Fitting a minibinder to a LysR family regulator

A surface rich in leucine, valine and methionine, with polar groups scattered among them, poses a double problem: a binder has to cover the nonpolar carbon while leaving the polar atoms access to water or a hydrogen-bonding partner. Here that surface belongs to a LysR family transcriptional regulator from Micromonospora.

Target sequence: MRLGLPPDGIDRHDESHYSDDCLVMTSQAEPVDIRGYQVNERELQAFVAVAEHGRMDMAARALGYSQPAVSYQIKCLEMTLGTKLFVRTSAGVTLTRSGALMLPSVQAVLTLMRGIKATTADLALAG

Starting binder, 63 residues: MSEEEIQKIILSLLLAKLKDPNMSKAELKKILLKEFGNDPDARAFITKLVDTYEDFLAENQKQ

Predicted complex (target, then binder):
Amino acid sequence: MRLGLPPDGIDRHDESHYSDDCLVMTSQAEPVDIRGYQVNERELQAFVAVAEHGRMDMAARALGYSQPAVSYQIKCLEMTLGTKLFVRTSAGVTLTRSGALMLPSVQAVLTLMRGIKATTADLALAG
Amino acid sequence: MSEEEIQKIILSLLLAKLKDPNMSKAELKKILLKEFGNDPDARAFITKLVDTYEDFLAENQKQ
């Protein structure tokens, strides 16, 4: 006699929940790194693109990512910073107060992380 | 300096501004130098980062 007790409420595929994609950094990546102690350029790019477009789908298209990838990168960044940067609206998303404060900071940081200026004019004046 | 250290310094800057959005440039440098300032290269990077970051903020706040 077999028991045939079907489980309920939990699919075996439910491991596909949310947290896996934070480990997508597979290069010499080590999951033991302090994931809350660093930010990567993709997360910052996603933040700026979403802030500029006001919509996840438009930001994803501009970056060449899928919308779920962009949404996940925003969520990872919010977890790392410990605050929400966007709120959902009927038209898309809008910045929270923290998000609005962070936007210029992230834009500046992205410029420095890339270390590339098409011309030297901006940096030459700083030096 | 490694990329990893740069990312950590950037994260610390962002977190500090979230906790105190009115923090002065001098205070921000002080916090970052306290955490990472043992390395002269890190000290130079932090100084440049904070100065450049505050200039971007000032430019974006021209209202």

The binder's first helix lies across a target loop, Tyr37 to Val39, and the helical surface around Leu81 and Met102. Its third helix follows the target from Pro104 to Leu112. All structures and outcomes here are model predictions, and experiments might show something different. Each round modifies the reference, the best design so far, which is initially the starting binder.

1. L14H replaces a first-helix leucine that rests against the target's Met102 and Ser105. With this substitution, the complex is predicted to form far less readily, and Leu14 stays. The variant cannot be placed reliably on the target, so its contacts are unknown. A polar imidazole is probably a poor match for a spot that leucine fills with branched hydrocarbon.

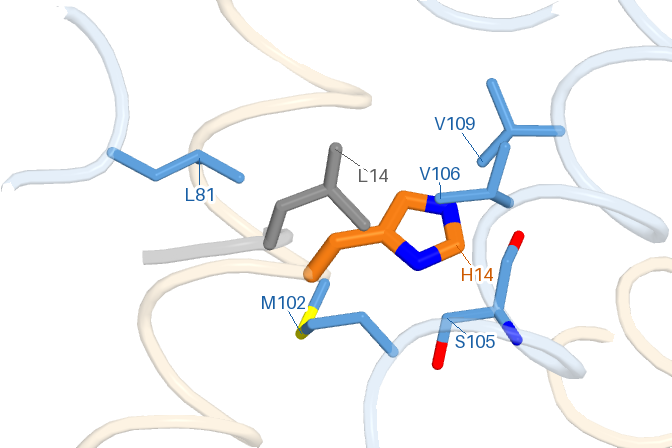
L14H overlaid on the reference pose, with the old side chain gray, the new one orange, and target residues including Met102 and Ser105 blue. Throughout, dashed lines are the polar contacts of just the one model drawn; the discussion ignores those that don't recur across predictions.

2. I10V and L18F both alter the first helix, where Ile10 touches the target's Val39, Val109 and Met113, and Leu18 meets its Leu81, Thr83, Ser98 and Met102. Predicted binding is worse than that of the reference, and the pair is dropped. No dependable bound arrangement emerges. Valine may leave a gap or phenylalanine may crowd its neighbours, but the two effects cannot be separated.

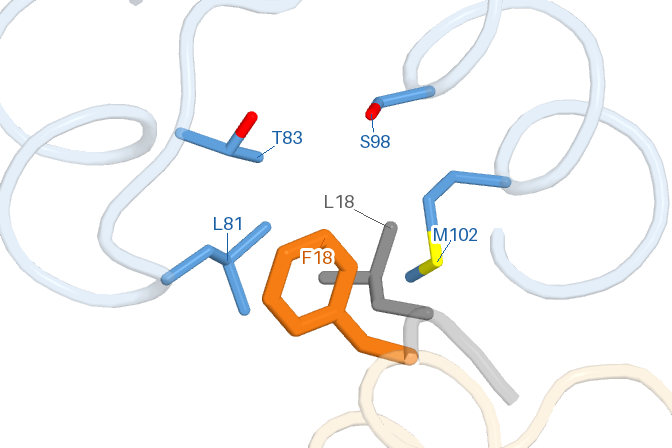
L18F beside the target's Leu81, Thr83, Ser98 and Met102.

3. N60L changes a third-helix asparagine that only grazes the target's Pro104. It would seem to leave predicted affinity about where it was, so the reference stands. Leu60 does settle against Pro104, but this small nonpolar contact apparently adds too little to matter.

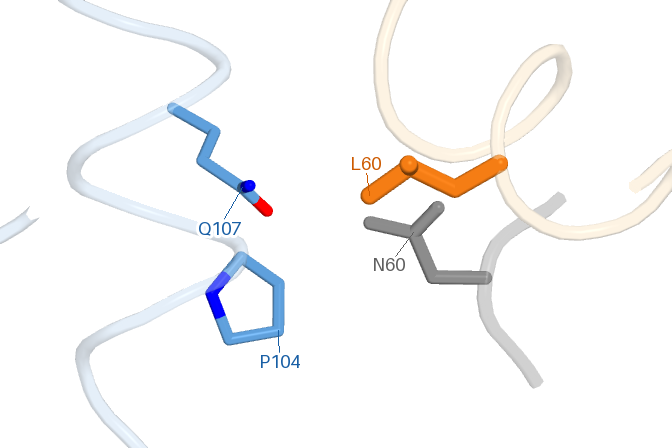
N60L near the target's Pro104 and Gln107.

4. L11W enlarges a first-helix residue lying against the target's Tyr37, Gln38, Val39 and Thr80, while L49V shortens a third-helix residue touching its Leu112. The computed outcome for engagement of the target is a loss, and neither is kept. The binder's position becomes uncertain. Tryptophan could be too bulky for the loop, or valine, shorter and less suited to helices than leucine, could weaken the other contact.

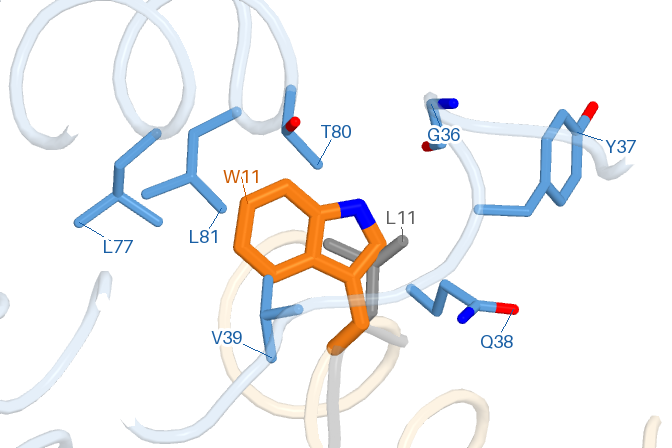
L11W superimposed on the reference pose, with the target's Tyr37, Gln38, Val39 and Thr80.

5. F56Y adds a hydroxyl to a third-helix ring that sits on the target's Ala108. Relative to the reference, the variant is predicted to bind about the same, and Phe56 remains. Tyr56 reaches the target's Gln107 and Thr111 as well as Ala108, while binder Leu49 loses touch with target Leu112. The gain and loss may offset each other.

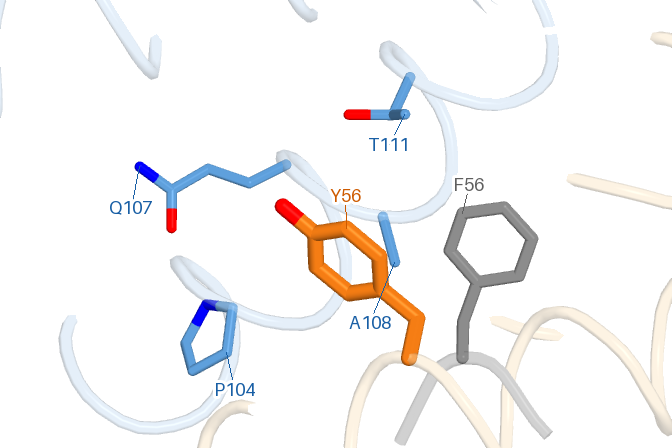
F56Y with the target's Gln107, Ala108 and Thr111.

6. L14A trims the leucine facing the target's Met102 and Ser105 to a methyl group. The complex is expected to form less readily, so Leu14 is retained. There is no trustworthy bound structure to inspect. Since alanine suits helices well, lost nonpolar packing is a likelier cause than a disrupted helix.

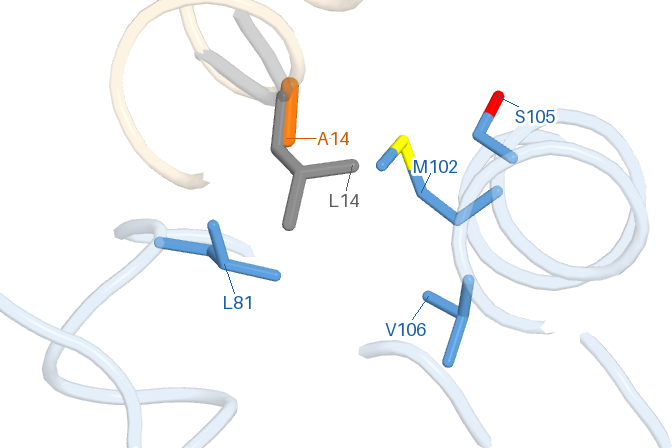
L14A overlaid on the reference pose, among the target's Leu81, Met102, Ser105 and Val106.

7. T52E puts a longer, charged side chain where a third-helix threonine touches the target's Leu112. Modelled binding is better than that of the reference, and this variant takes its place. Glu52 still touches Leu112, and binder Leu18 loses its contact with target Thr83, so the contacts do not explain the gain. One possibility is that glutamate supports the helix better than beta-branched threonine does.

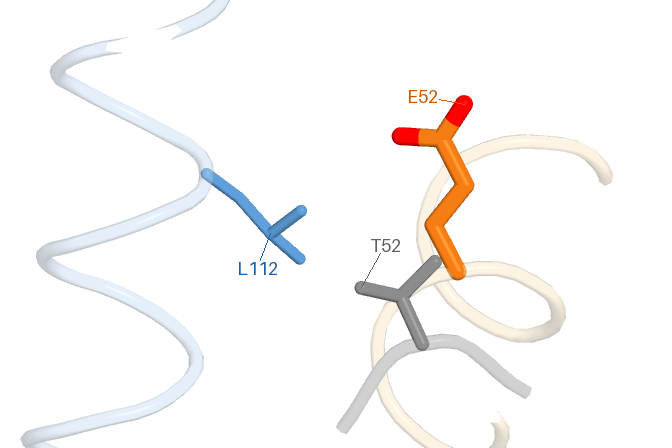
T52E next to the target's Leu112.

8. N60F introduces an aromatic ring near the end of the third helix, where Asn60 now has no persistent target contact. It would seem to leave predicted affinity higher, and Phe60 joins Glu52 in the reference. The ring covers the target's Pro104, Gln107 and Ala108. Binder Leu14, Leu18 and Tyr53 also pick up target Val109, Thr83 and Leu112, respectively, while binder Phe56 gives up Gln107. Because leucine made no clear difference here in round 3, the breadth of the ring probably matters beyond its nonpolar character.

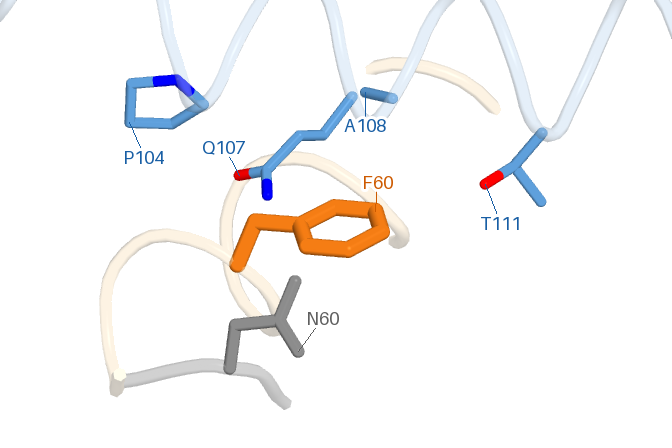
N60F with the target's Pro104, Gln107, Ala108 and Thr111.

9. Q7N and K17H change the first helix, where Gln7 currently leans on the target's Gln38 and Lys17 just brushes its Ser105. Relative to the reference, the pair is predicted to bind far better, and both are carried forward. Asn7 hydrogen-bonds to Gln38 and lies against it and Val39, while His17 contacts the target's Leu101, Met102 and Ser105. Binder Ile10 loses target Met113. The shorter amide may be better placed for the loop, and the ring may add useful packing, but neither can be credited alone.

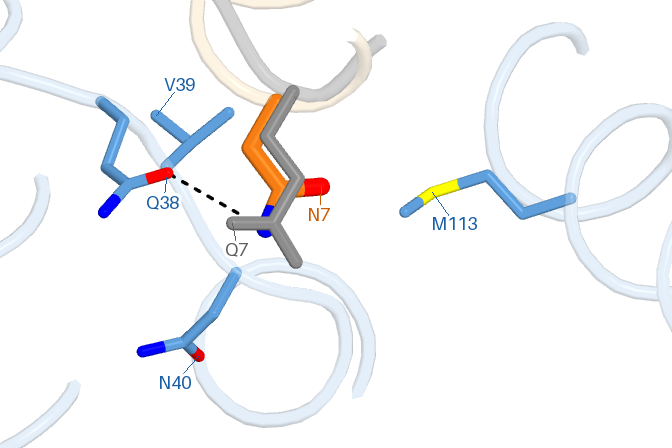
Q7N near the target's Gln38, Val39, Asn40 and Met113.

10. L11Y places a phenol where leucine meets the target's Tyr37, Gln38, Val39 and Thr80. The computed outcome for engagement is essentially no change, and Leu11 stays. Tyr11 keeps those contacts and adds target Leu81, which binder Leu15 relinquishes. Binder Asn7 also gains a backbone-to-backbone hydrogen bond with Val39. There appears to be room for a ring here, although it partly takes over a neighbour's job.

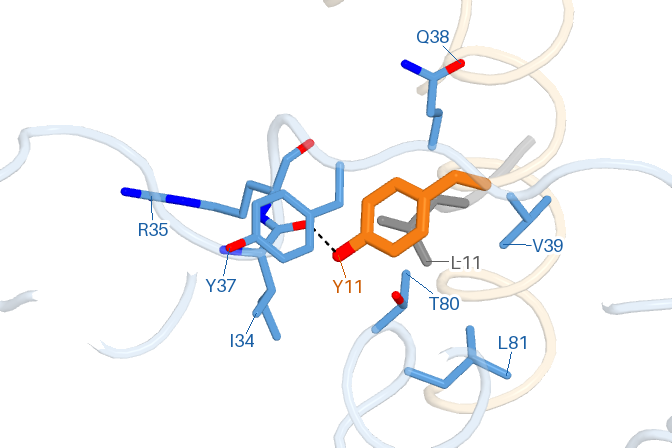
L11Y with the target's Tyr37, Gln38, Val39, Thr80 and Leu81.

11. F60N restores the original asparagine in place of the ring covering the target's Pro104, Gln107 and Ala108. The complex is predicted to form far less readily, so Phe60 is kept. Asn60 makes no lasting target contact. Among other adjustments, binder Phe56 loses target Leu112, and binder His17 trades its packing on Met102 and Ser105 for a hydrogen bond to that serine. This single reversal isolates the value of Phe60, which may help seat the wider interface.

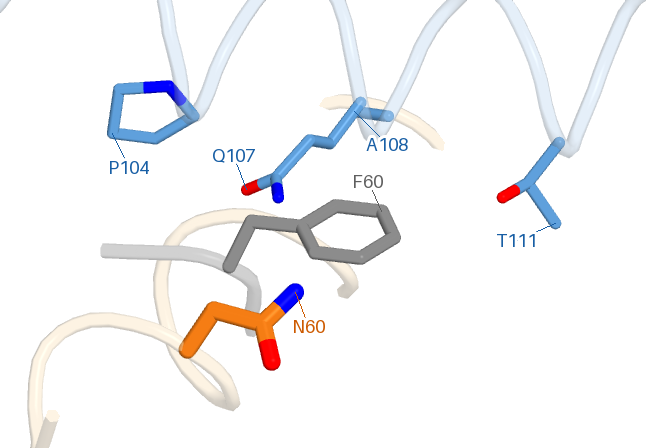
F60N beside the target's Pro104, Gln107, Ala108 and Thr111.

12. I10E and L13Q make two first-helix positions polar. Ile10 rests on the target's Val39 and Val109, and Leu13 only skims its Ser105 and Val109. Predicted binding is far worse than that of the reference, and both are discarded. No reliable placement of the binder results. Burying a carboxylate between valines is a plausible cause, though Gln13 could contribute.

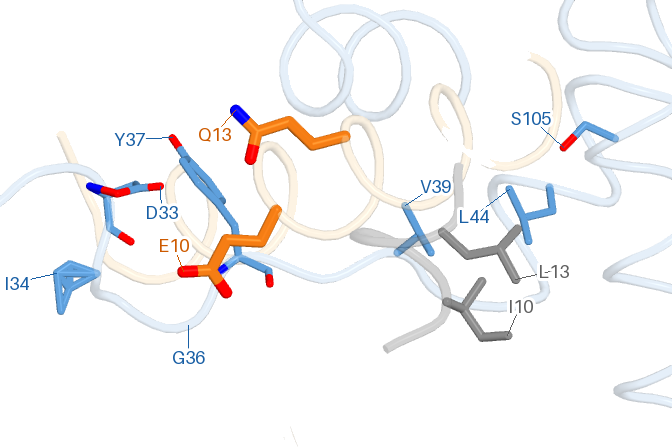
I10E and L13Q overlaid on the reference pose, with the target's Tyr37, Val39, Leu44 and Ser105.

13. E4R reverses a first-helix charge at the fringe of the target's Gln38, and L15V shortens a residue of the same helix that touches target Leu81. The pair would seem to leave computed affinity lower, and the reference is unchanged. Arg4 finds no steady partner, and Val15 meets the target's Tyr37 and Val39 instead of Leu81. Binder Ile6 and Ile10 gain target Ile116 and Met113, respectively, while binder His17 loses Leu101. The new packing may not repay what is lost, but either substitution could be responsible.

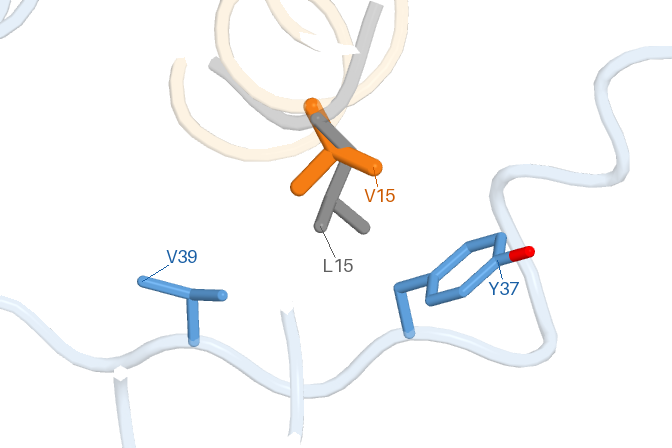
L15V near the target's Tyr37 and Val39, with the reference binder laid onto the variant's pose.

14. L11F changes the leucine against the target's Tyr37, Gln38, Val39 and Thr80. Alongside it, Y53F removes the hydroxyl from a third-helix tyrosine that hydrogen-bonds to target Ser105 and lies against Ser105, Ala108 and Val109. The predicted outcome for engagement is a large loss, and neither is adopted. The binder shifts: Phe11 now meets the target's Val39, Asn40, Leu44 and Met113, and binder Asn7 and Ile10 lose packing on the loop. Phe53 keeps its packing and adds target Leu112, but cannot form the hydrogen bond. That missing bond, the shift, or both may account for the result.

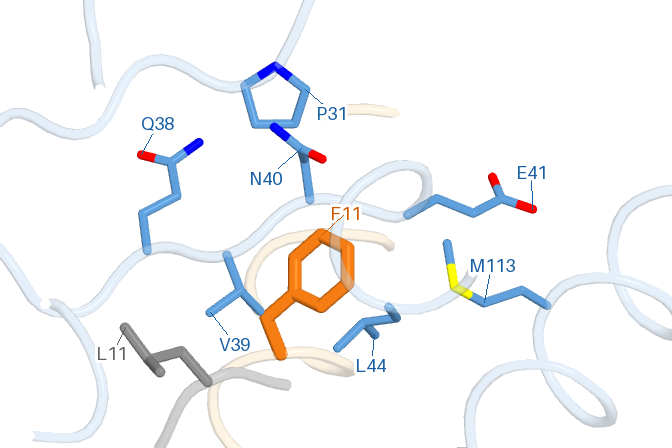
L11F with the target's Val39, Asn40, Leu44 and Met113.

15. L14F enlarges the leucine now surrounded by the target's Met102, Ser105, Val106 and Val109. Relative to the reference, it is expected to bind far worse, and Leu14 again remains. The variant has no well-defined bound position. Taken with histidine and alanine, this suggests a space matched to leucine's size and shape, where being nonpolar is not enough.

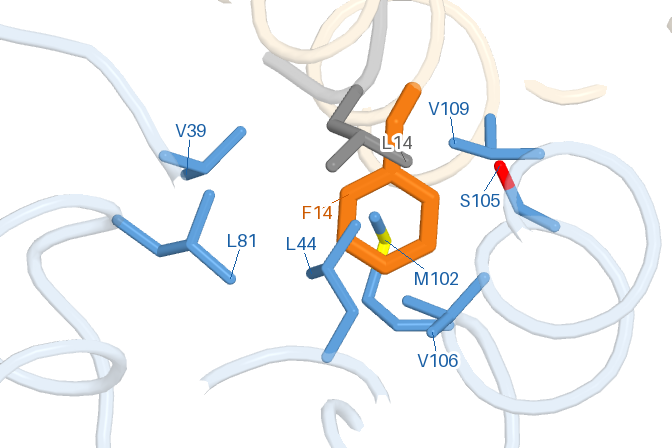
L14F superimposed on the reference pose, among the target's Met102, Ser105, Val106 and Val109.

16. E3K reverses a first-helix charge that scarcely reaches the target's Gln38, while F60T replaces the ring on its Pro104, Gln107 and Ala108. The modelled complex forms far less readily, and the pair is set aside. Lys3 has no stable target contact, and Thr60 merely grazes Gln107. Binder Leu14, His17 and Phe56 each lose some packing, although His17 gains a hydrogen bond to target Ser105. Round 11 makes removal of the ring the likelier cause, without excluding an effect of Lys3.

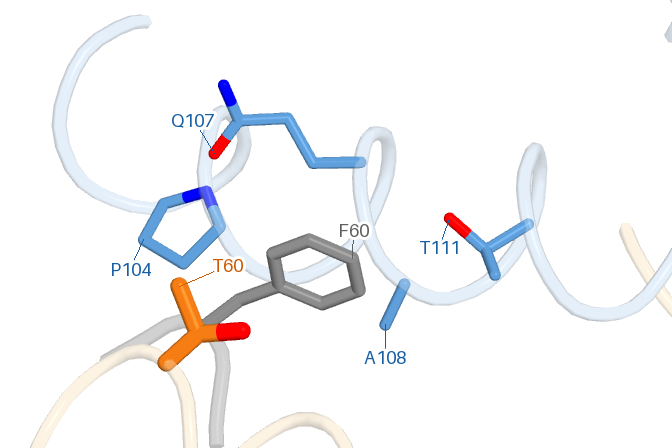
F60T near the target's Pro104, Gln107, Ala108 and Thr111.

17. L57M exchanges a third-helix leucine on the target's Pro104 and Ser105 for an unbranched side chain. Computed binding is far worse than that of the reference, so Leu57 stays. Met57 touches the same residues, but binder Phe60 loses target Gln107 and Ala108, and binder Phe56 swaps Leu112 for Gln107. New contacts from binder Lys8 and His17 apparently do not compensate. Leucine may help hold the neighbouring rings in position against the target.

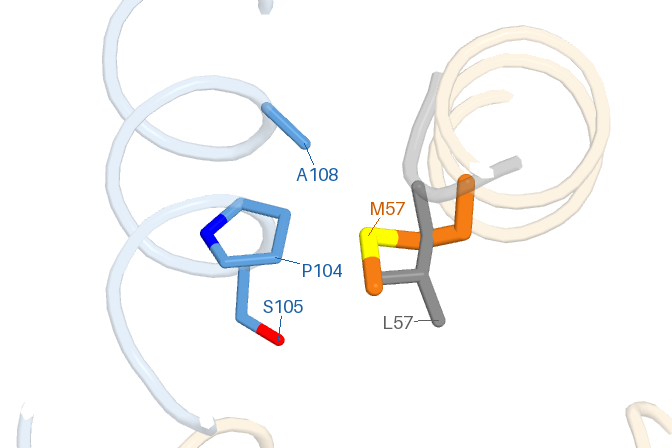
L57M with the target's Pro104, Ser105 and Ala108.

18. E52D shortens the acidic side chain touching the target's Leu112, and F56Y adds a hydroxyl to the ring on its Ala108, Thr111 and Leu112. Together they would seem to leave predicted affinity about where it was, and the reference is retained. Asp52 hardly reaches Leu112, while Tyr56 preserves the ring's contacts. Binder Leu18 gains target Leu81, and binder Asn7 loses Val39. Both positions appear to tolerate close relatives, unless opposing effects cancel.

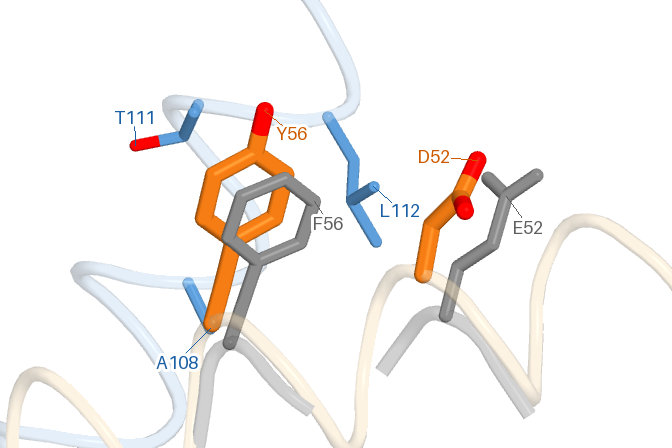
E52D and F56Y beside the target's Ala108, Thr111 and Leu112.

The best design overall is the one from round 9. It carries Q7N, K17H, T52E and N60F, has a confidently modelled interface, and is predicted to bind far better than the starting binder.

Final sequence: MSEEEINKIILSLLLAHLKDPNMSKAELKKILLKEFGNDPDARAFITKLVDEYEDFLAEFQKQ

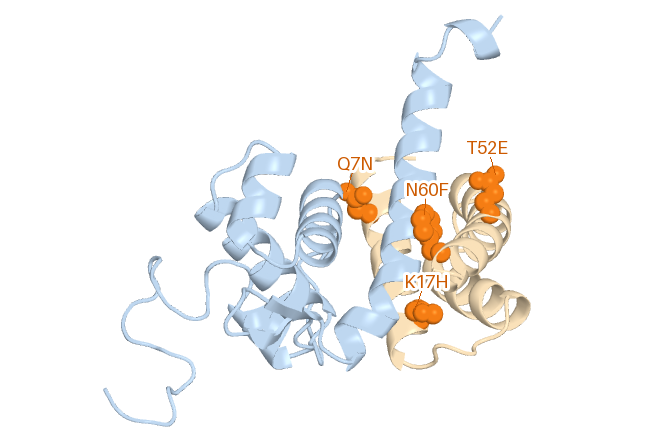
The whole final complex, with the target pale blue, the binder pale orange, and the side chains changed by Q7N, K17H, T52E and N60F as orange spheres.

For this target, the predictions favor closely fitted nonpolar packing from two binder helices. On the first, leucine is preferred at position 14, against the target's Met102, Ser105, Val106 and Val109. Binder Ile10, Leu11, Leu15 and Leu18 extend that surface, with tyrosine tolerated at 11. Asn7 and His17 are favored as a pair, one hydrogen-bonding to target Gln38 and the other covering Leu101, Met102 and Ser105.

On the binder's third helix, the predictions favor leucine at 57 and a broad phenylalanine ring at 60, both over target Pro104. Glutamate is preferred to threonine at 52, and either phenylalanine or tyrosine serves at 56. Tyr53, with its hydrogen bond to target Ser105, seems worth preserving, although it was changed only in a pair.

The clearest things to avoid are alanine or a ring at binder position 14, methionine at 57, and a small polar residue at 60. Paired substitutions also caution, less firmly, against a charge at 10, tryptophan or phenylalanine at 11, phenylalanine at 18, and shortening positions 10, 15 or 49 to valine.